A nanobody against a CBS-domain protein from Rhodococcus rhodochrous

The target is a putative signal-transduction protein containing cAMP-binding and CBS domains, from Rhodococcus rhodochrous.

Target sequence, possibly a single domain: MSRACEIMHAKATCIDEHDTLRTAAQKMRQSGIQALPVCDDNGYLRGVITDRDIVINGIAAQLDPATTTVGELTDDRPVCIQADAEVEDALIVMQAHKIRHLPVVDDRRVVGIISEADLAHHLPKHMFLDFMKTMSLRQTLLE

Starting nanobody and first template, numbered sequentially along the chain: QVQLQESGGGLVQPGGSLRLSCAASGTILRYNVVGWYRQAPGKERELVASILDESNIYYAESVEGRFTISRDNVKNTLYLQMNSLKPEDTAMYYCRDVYSGSWGQGTQVTVSS

Here is the predicted structure of the unmutated complex.
């Protein structure tokens, strides 16, 4: 079975928790990515910031993206997986935490990030469909 | 470093119950997913149940409604209550911390008529 490091987007750039939401959005735009690992002053993972977080928790909350830091929107939950973990472990973690982007670490330092697209590309179809069914429960219930 | 030790296995008749315990000797963070796996002779190890918290629990289809997973973060202990046991539940049962990848040594559950 594939390992996390074999399916992840490698060399994901960690954003400093002191950087602004504007800087985070610029990095997302430049790299075509929807989420960034957030790191503390020691370079260790603090959490994840997504484009949705910036819109919903930043802009909709009337925060100024030029002055608000990424750390202010990060919930201080460094949910991640080890680079050598099996992909099935990543699924378990992402489903349990209801997250669509999972940082991959080696010795507490970010080496990549796994997205739903990475799972769709690398998993057997039935595993990915089961994963998506679990992640989509809220959408199904609203129908 | 997390070290895990399972207990509570044994020989039981079909329809019976057992409660497995898994004691951890290291720190398991409250947001780590922990789970029970099993391996029957000649088969691959499979996930039986996993838990993050009371609102985030997974059960394999083959055990749903019969098994209940729980954790006590104060005692650093994971439990599996197994009811309505069937012969096909016979296996070595292992607890695991998904983040660290640590496995226990296992505890044997045998269901025989």
């Amino acid at each position: 079975m594939s390992r996390a490091c074999e399916i992840m987007h490698a060399k994901a750039t960690c954003i400093d928790e002191h950087d602004t939401l504007r800087t985070a959005a610029q990095k997302m735009r430049q790299s075509g990515i929807q989420a960034l690992p957030v790191c503390d002053d020691n370079g260790y993972l603090r959490g994840v910031i997504t484009d949705r977080d910036i819109v919903i928790n930043g802009i909709a909350a009337q925060l100024d993206p030029a002055t608000t830091t990424v750390g202010e929107l990060t919930d201080d939950r460094p949910v991640c997986i080890q680079a050598d973990a099996e992909v099935e472990d990543a699924l378990i973690v992402m489903q349990a935490h209801k997250i669509r982007h999972l940082p991959v670490v080696d010795d507490r330092r970010v080496v990549g990030i796994i997205s739903e697209a990475d799972l769709a590309h690398h998993l057997p179809k039935h595993m990915f469909l089961d994963f998506m069914k679990t992640m989509s429960l809220r959408q199904t219930l609203l129908e | 470093q997390v070290q895990l030790q399972e207990s509570g296995g044994g020989l039981v008749q079909p329809g019976g119950s057992l409660r497995l315990s898994c004691a951890a000797s290291g720190t398991i963070l409250r947001y780590n997913v922990v789970g029970w796996y099993r391996q029957a002779p000649g088969k691959e190890r499979e996930l039986v149940a996993s838990i993050l918290d009371e609102s985030n629990i997974y059960y394999a289809e083959s055990v749903e409604g019969r098994f209940t997973i729980s954790r006590d973060n104060v005692k650093n202990t994971l439990y599996l209550q197994m009811n309505s046991l069937k012969p096909e539940d016979t296996a070595m049962y292992y607890c695991r911390d998904v983040y660290s990848g640590s496995w226990g040594q296992g505890t044997q559950v045998t269901v025989s008529s």

All structures and outcomes here are predictions from a model, and none has been checked by experiment.

Step 1. With Y31A in the binder's CDR1 and S50D in CDR2, predicted binding is far weaker. In the template, Y31 rests against target R77 and P78 and makes a backbone hydrogen bond to target H97, while S50 only grazes target I92. The variant cannot be placed reliably. Losing the ring or putting a charge beside a hydrophobic residue could each be responsible.

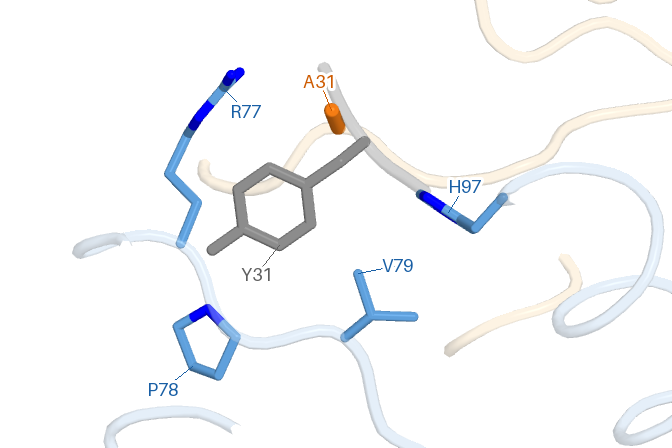
Y31A is shown with target R77, P78, V79 and H97, with the old side chain gray, the new one orange and target residues blue. Only one of the repeated predictions is pictured each time, with dashes for its possible hydrogen bonds; the text goes by what most predictions agree on, which may be fewer bonds.

Step 2. N56A, in CDR2, ranks far lower than the template. Binder N56 lies against target A96 and hydrogen-bonds to target K98. A methyl group cannot replace that side-chain bond, and the model finds no convincing complex. The starting interface may depend on this polar contact.

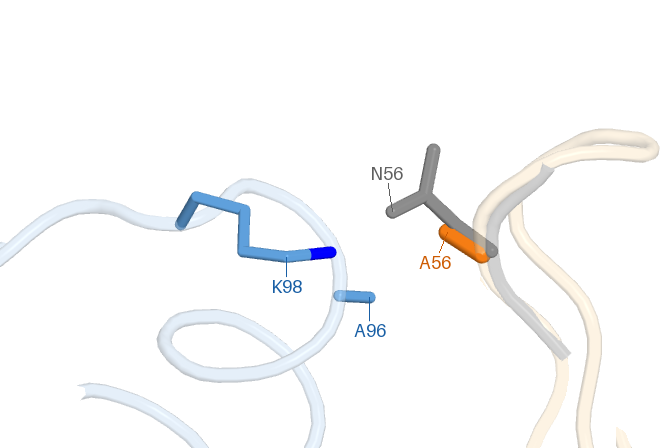
N56A is laid onto the template's pose, near target A96 and K98.

Step 3. Computed binding goes down sharply with Y99W, in CDR3. Binder Y99 sits against target C80 and hydrogen-bonds to target Q82, both in a loop. Tryptophan is still aromatic, but it is bulkier and lacks the hydroxyl. No dependable binding mode emerges, so aromatic character alone seems insufficient here.

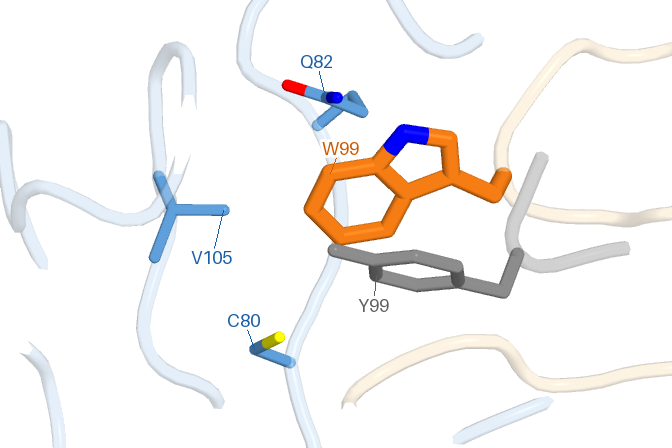
Y99W is shown with target C80, Q82 and V105.

Step 4. The combination of Y31L, V33N, L52R and Y99F is computed to be highly unfavorable. In the template, binder V33 touches target I92, and binder L52 covers target A96 and H97. The changes put polar groups at both hydrophobic positions, while removing the ring of binder Y31 and the hydroxyl of binder Y99. The variant's placement is uncertain, and no single change can be blamed.

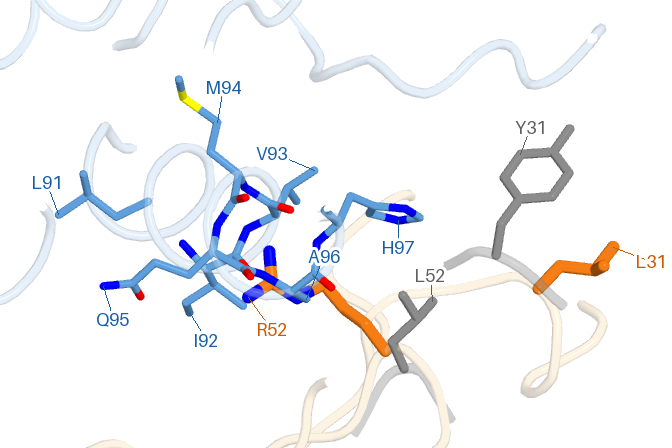
L52R and Y31L are laid onto the template's pose, beside target residues L91 through H97.

Step 5. R96Q, in CDR3, makes predicted binding much weaker. Binder R96 forms a salt bridge with D89 on a target helix. Glutamine can hydrogen-bond but carries no charge, and with it the model no longer settles on a pose. Because this is a lone change, it is good evidence that the charge pair anchors the modelled interface.

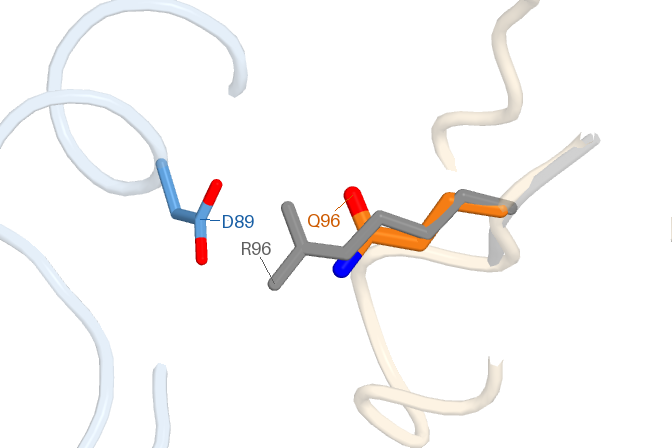
R96Q is laid onto the template's pose, opposite target D89.

Step 6. S50I with Y99P ranks far lower. Isoleucine adds bulk where binder S50 just reaches target I92. Proline removes the ring that meets target C80 and Q82, and it also constrains the CDR3 backbone. Either could disturb the fit, but there is no trustworthy structure to show which.

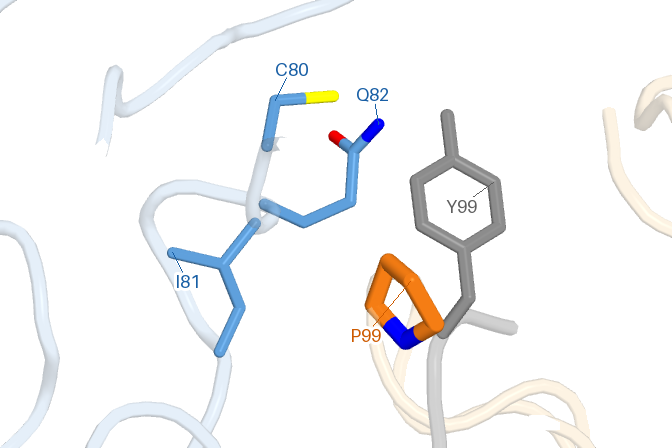
Y99P is shown with target C80, I81 and Q82.

Step 7. For Y31D, V33G, S50K and N56R together, computed binding goes down steeply, and the docking is unreliable. Binder position 31 loses the ring that meets target R77 and P78, and position 33 loses the side chain that meets target I92. The new lysine and arginine bring positive charge near target I92 and K98, respectively. Each is a plausible liability, but their effects cannot be separated.

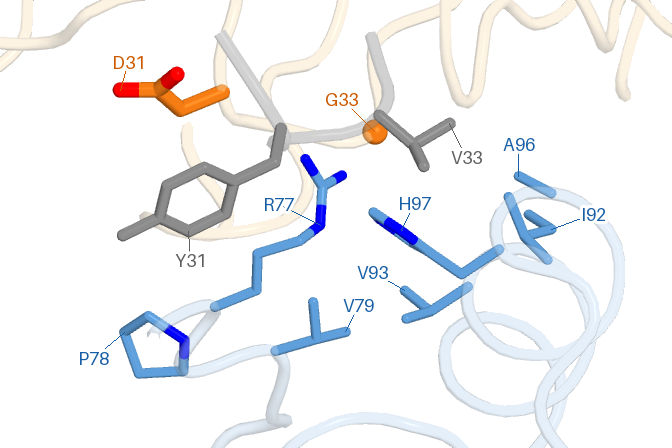
Y31D and V33G are laid onto the template's pose, with target R77, P78, V79, I92, V93, A96 and H97.

Step 8. The CDR3 pair V98R and Y99Q is computed to be strongly unfavorable. Binder V98 lies against target D89, so an arginine might seem a natural partner for that acid, yet no credible complex results. Crowding beside binder R96, which already pairs with the acid, is one possible cause. The loss of the tyrosine's contacts with target C80 and Q82 is another.

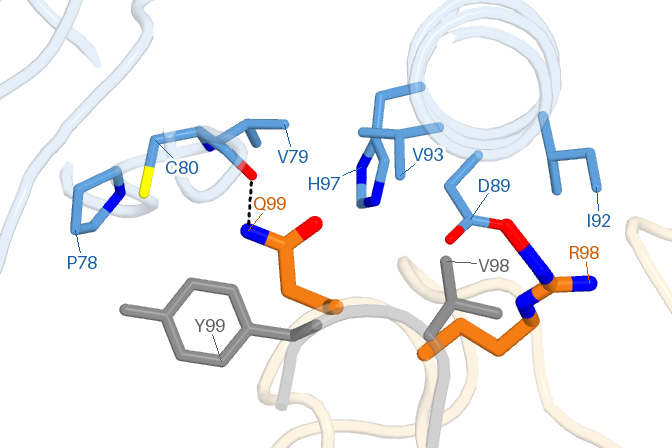
V98R and Y99Q are shown with target P78, V79, C80, D89, I92, V93 and H97.

Step 9. With V98I and Y99W, predicted binding is weaker. Binder I98 keeps the contact with target D89 and also reaches target I92. Binder W99 spreads over target C80, I81, Q82 and V105 but loses the hydrogen bond to Q82. The drop is smaller than for Y99W alone, which suggests that isoleucine helps. Even so, touching more of the target does not ensure a higher rank, and the starting design remains the template.

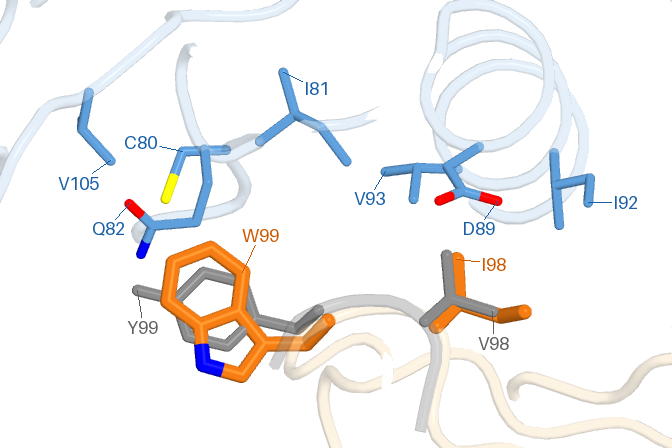
Y99W and V98I are shown with target C80, I81, Q82, D89, I92, V93 and V105.

Step 10. Y99E ranks higher and becomes the template. Binder residue 99 leaves target C80 and Q82 for the helix, where it lies against target V93 and H97 and hydrogen-bonds to H97. Binder V33 meanwhile loses touch with target I92. Glutamate plausibly suits this spot because its carbon stem can rest on valine while its carboxylate accepts a hydrogen bond from histidine.

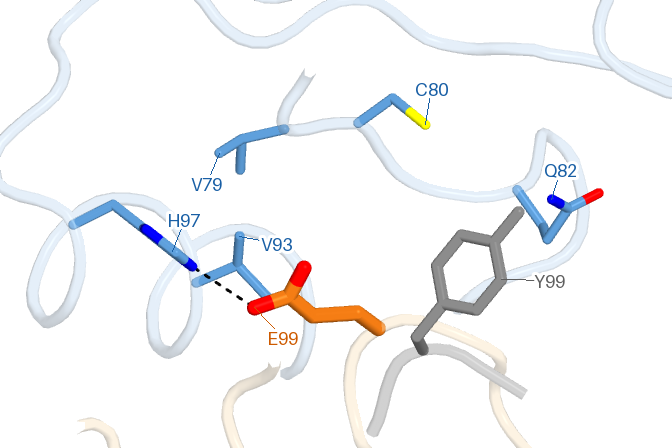
Y99E is shown with target V79, C80, Q82, V93 and H97.

Step 11. When N56A and V98I are made together, computed binding goes up, and both are carried forward. In the E99 template, binder N56 hydrogen-bonds to target K98 and R138, and alanine trades these bonds for a nonpolar contact with target A96. Binder I98 touches target D89 and I92, just as valine does in this template, though its extra carbon may fill the space better. Neither change can take sole credit. The contrast with step 2 shows that the cost of losing N56 depends on the rest of the binder.

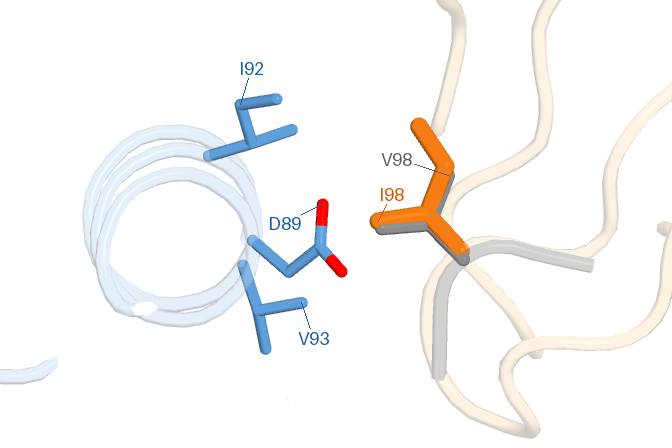
V98I is shown with target D89, I92 and V93.

Step 12. The set S50D, A56L, Y58R and S100I ranks far lower. Binder D50 stays at the fringe of hydrophobic target I92, and binder L56 shifts from target A96 to R138. Binder R58 gains a hydrogen bond to target Q95, which the tyrosine lacked, but sits near the like charge of target R138. Binder I100 loses serine's faint contact with target Q82, while binder E99 gains packing against target H97. Charge repulsion and the lost A96 contact may outweigh the gains.

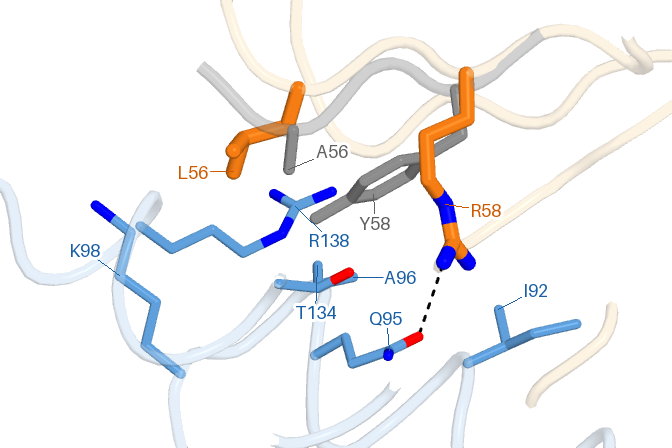
Y58R and A56L are shown with target I92, Q95, A96, K98, T134 and R138.

Step 13. S100D, in CDR3, leaves predicted binding about the same, and the template is kept. Binder S100 only brushes target Q82, and aspartate finds no lasting partner. A charge with nothing to pair with or repel would be expected to matter little.

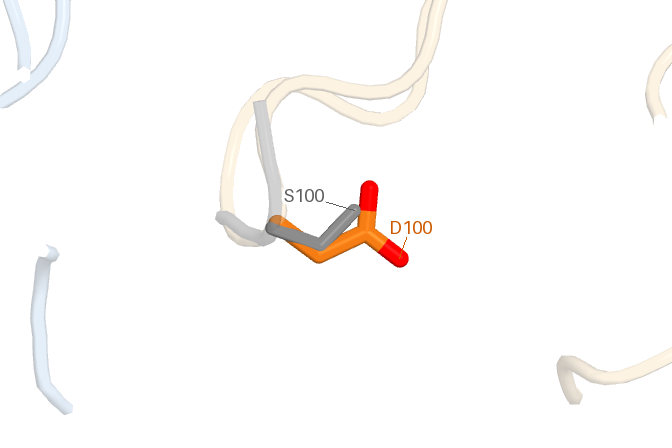
S100D is shown with no target residue close enough to be drawn.

Step 14. With S50T, computed binding is essentially unchanged, so serine stays. Both side chains make only glancing contact with target I92. Binder position 50 evidently has room for an extra methyl group but gains nothing from it.

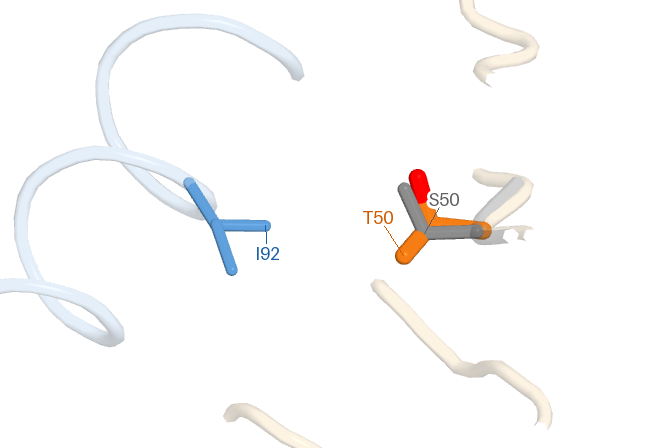
S50T is shown with target I92.

Step 15. A56S with I98V is computed to be unfavorable, and the template stands. Binder S56 keeps the contact with target A96 and adds a hydrogen bond to its backbone. Binder V98 touches target D89 and I92, as isoleucine does. The contacts do not explain the decline. Valine may fill the site less well, or the new bond may not repay the cost of taking a hydroxyl out of water.

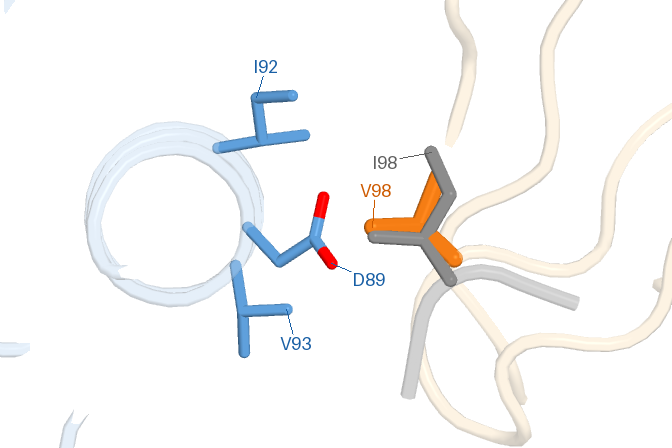
I98V is shown with target D89, I92 and V93.

Step 16. With I28E, N32H, Y58K and G101N, predicted binding is stronger, and all four are kept. Binder positions 28 and 32, in CDR1, make no persistent target contact before or after, and binder K58 just reaches target Q95. In CDR3, where glycine had no stable contact, binder N101 lies against target Q82 and hydrogen-bonds to target D84. Binder I98 loses its contact with target I92. The new amide, well suited to this polar loop, is the likeliest source of the gain, although it is not tested alone.

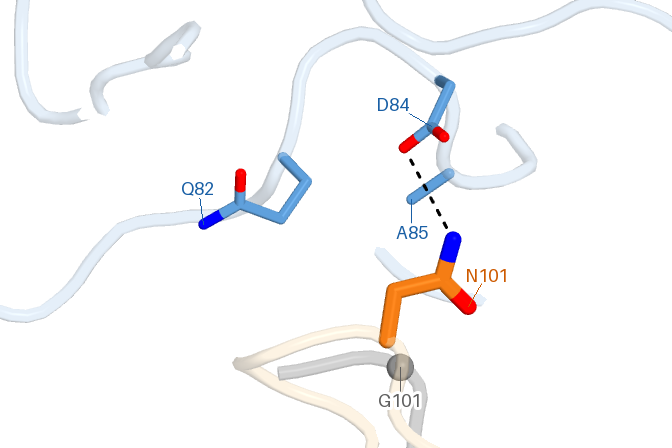
G101N is shown with target Q82, D84 and A85.

The design from step 16 is the best overall. It ranks far higher than the start and has a confidently predicted interface, carrying I28E, N32H, N56A, Y58K, V98I, Y99E and G101N.

Final sequence: QVQLQESGGGLVQPGGSLRLSCAASGTELRYHVVGWYRQAPGKERELVASILDESAIKYAESVEGRFTISRDNVKNTLYLQMNSLKPEDTAMYYCRDIESNSWGQGTQVTVSS

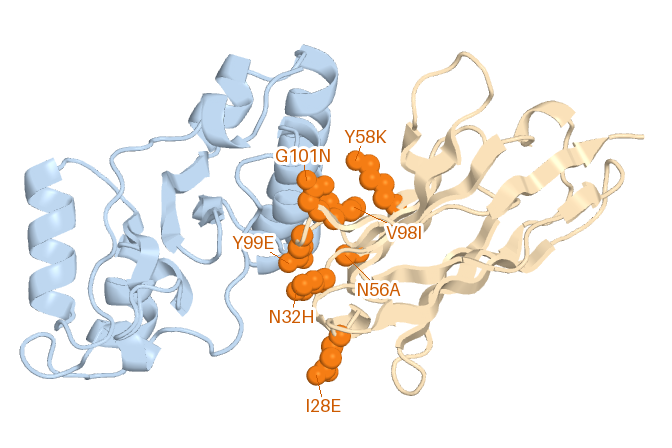
The whole final complex is shown with the target pale blue, the binder pale orange and the side chains that differ from the start as orange spheres.

The predictions favor a binder that covers the target helix from D89 to H97 with hydrophobic side chains and anchors itself with a few polar ones. The best-supported anchors, each tested by a single change, are arginine at binder position 96, paired with target D89, and glutamate at 99, against target V93 and H97. Around them, binder V33 meets target V93 and A96, binder L52 covers target A96 and H97, and binder I98 rests on target D89. A small alanine at binder position 56 fits against target A96, but is favored only in designs that also carry E99 and I98.

On the neighboring target loops, the favored design uses binder Y31 to contact and hydrogen-bond with target R77, and binder N101 to reach target Q82 and D84. Binder positions 50 and 100 are peripheral and tolerate threonine and aspartate, respectively. The predictions argue against removing the charge of binder R96 or placing tryptophan at 99. With less certainty, since the evidence comes from combined changes, they also disfavor losing the ring at binder position 31, putting polar groups at 33 and 52, adding bulk at 56, and bringing an arginine close to target R138.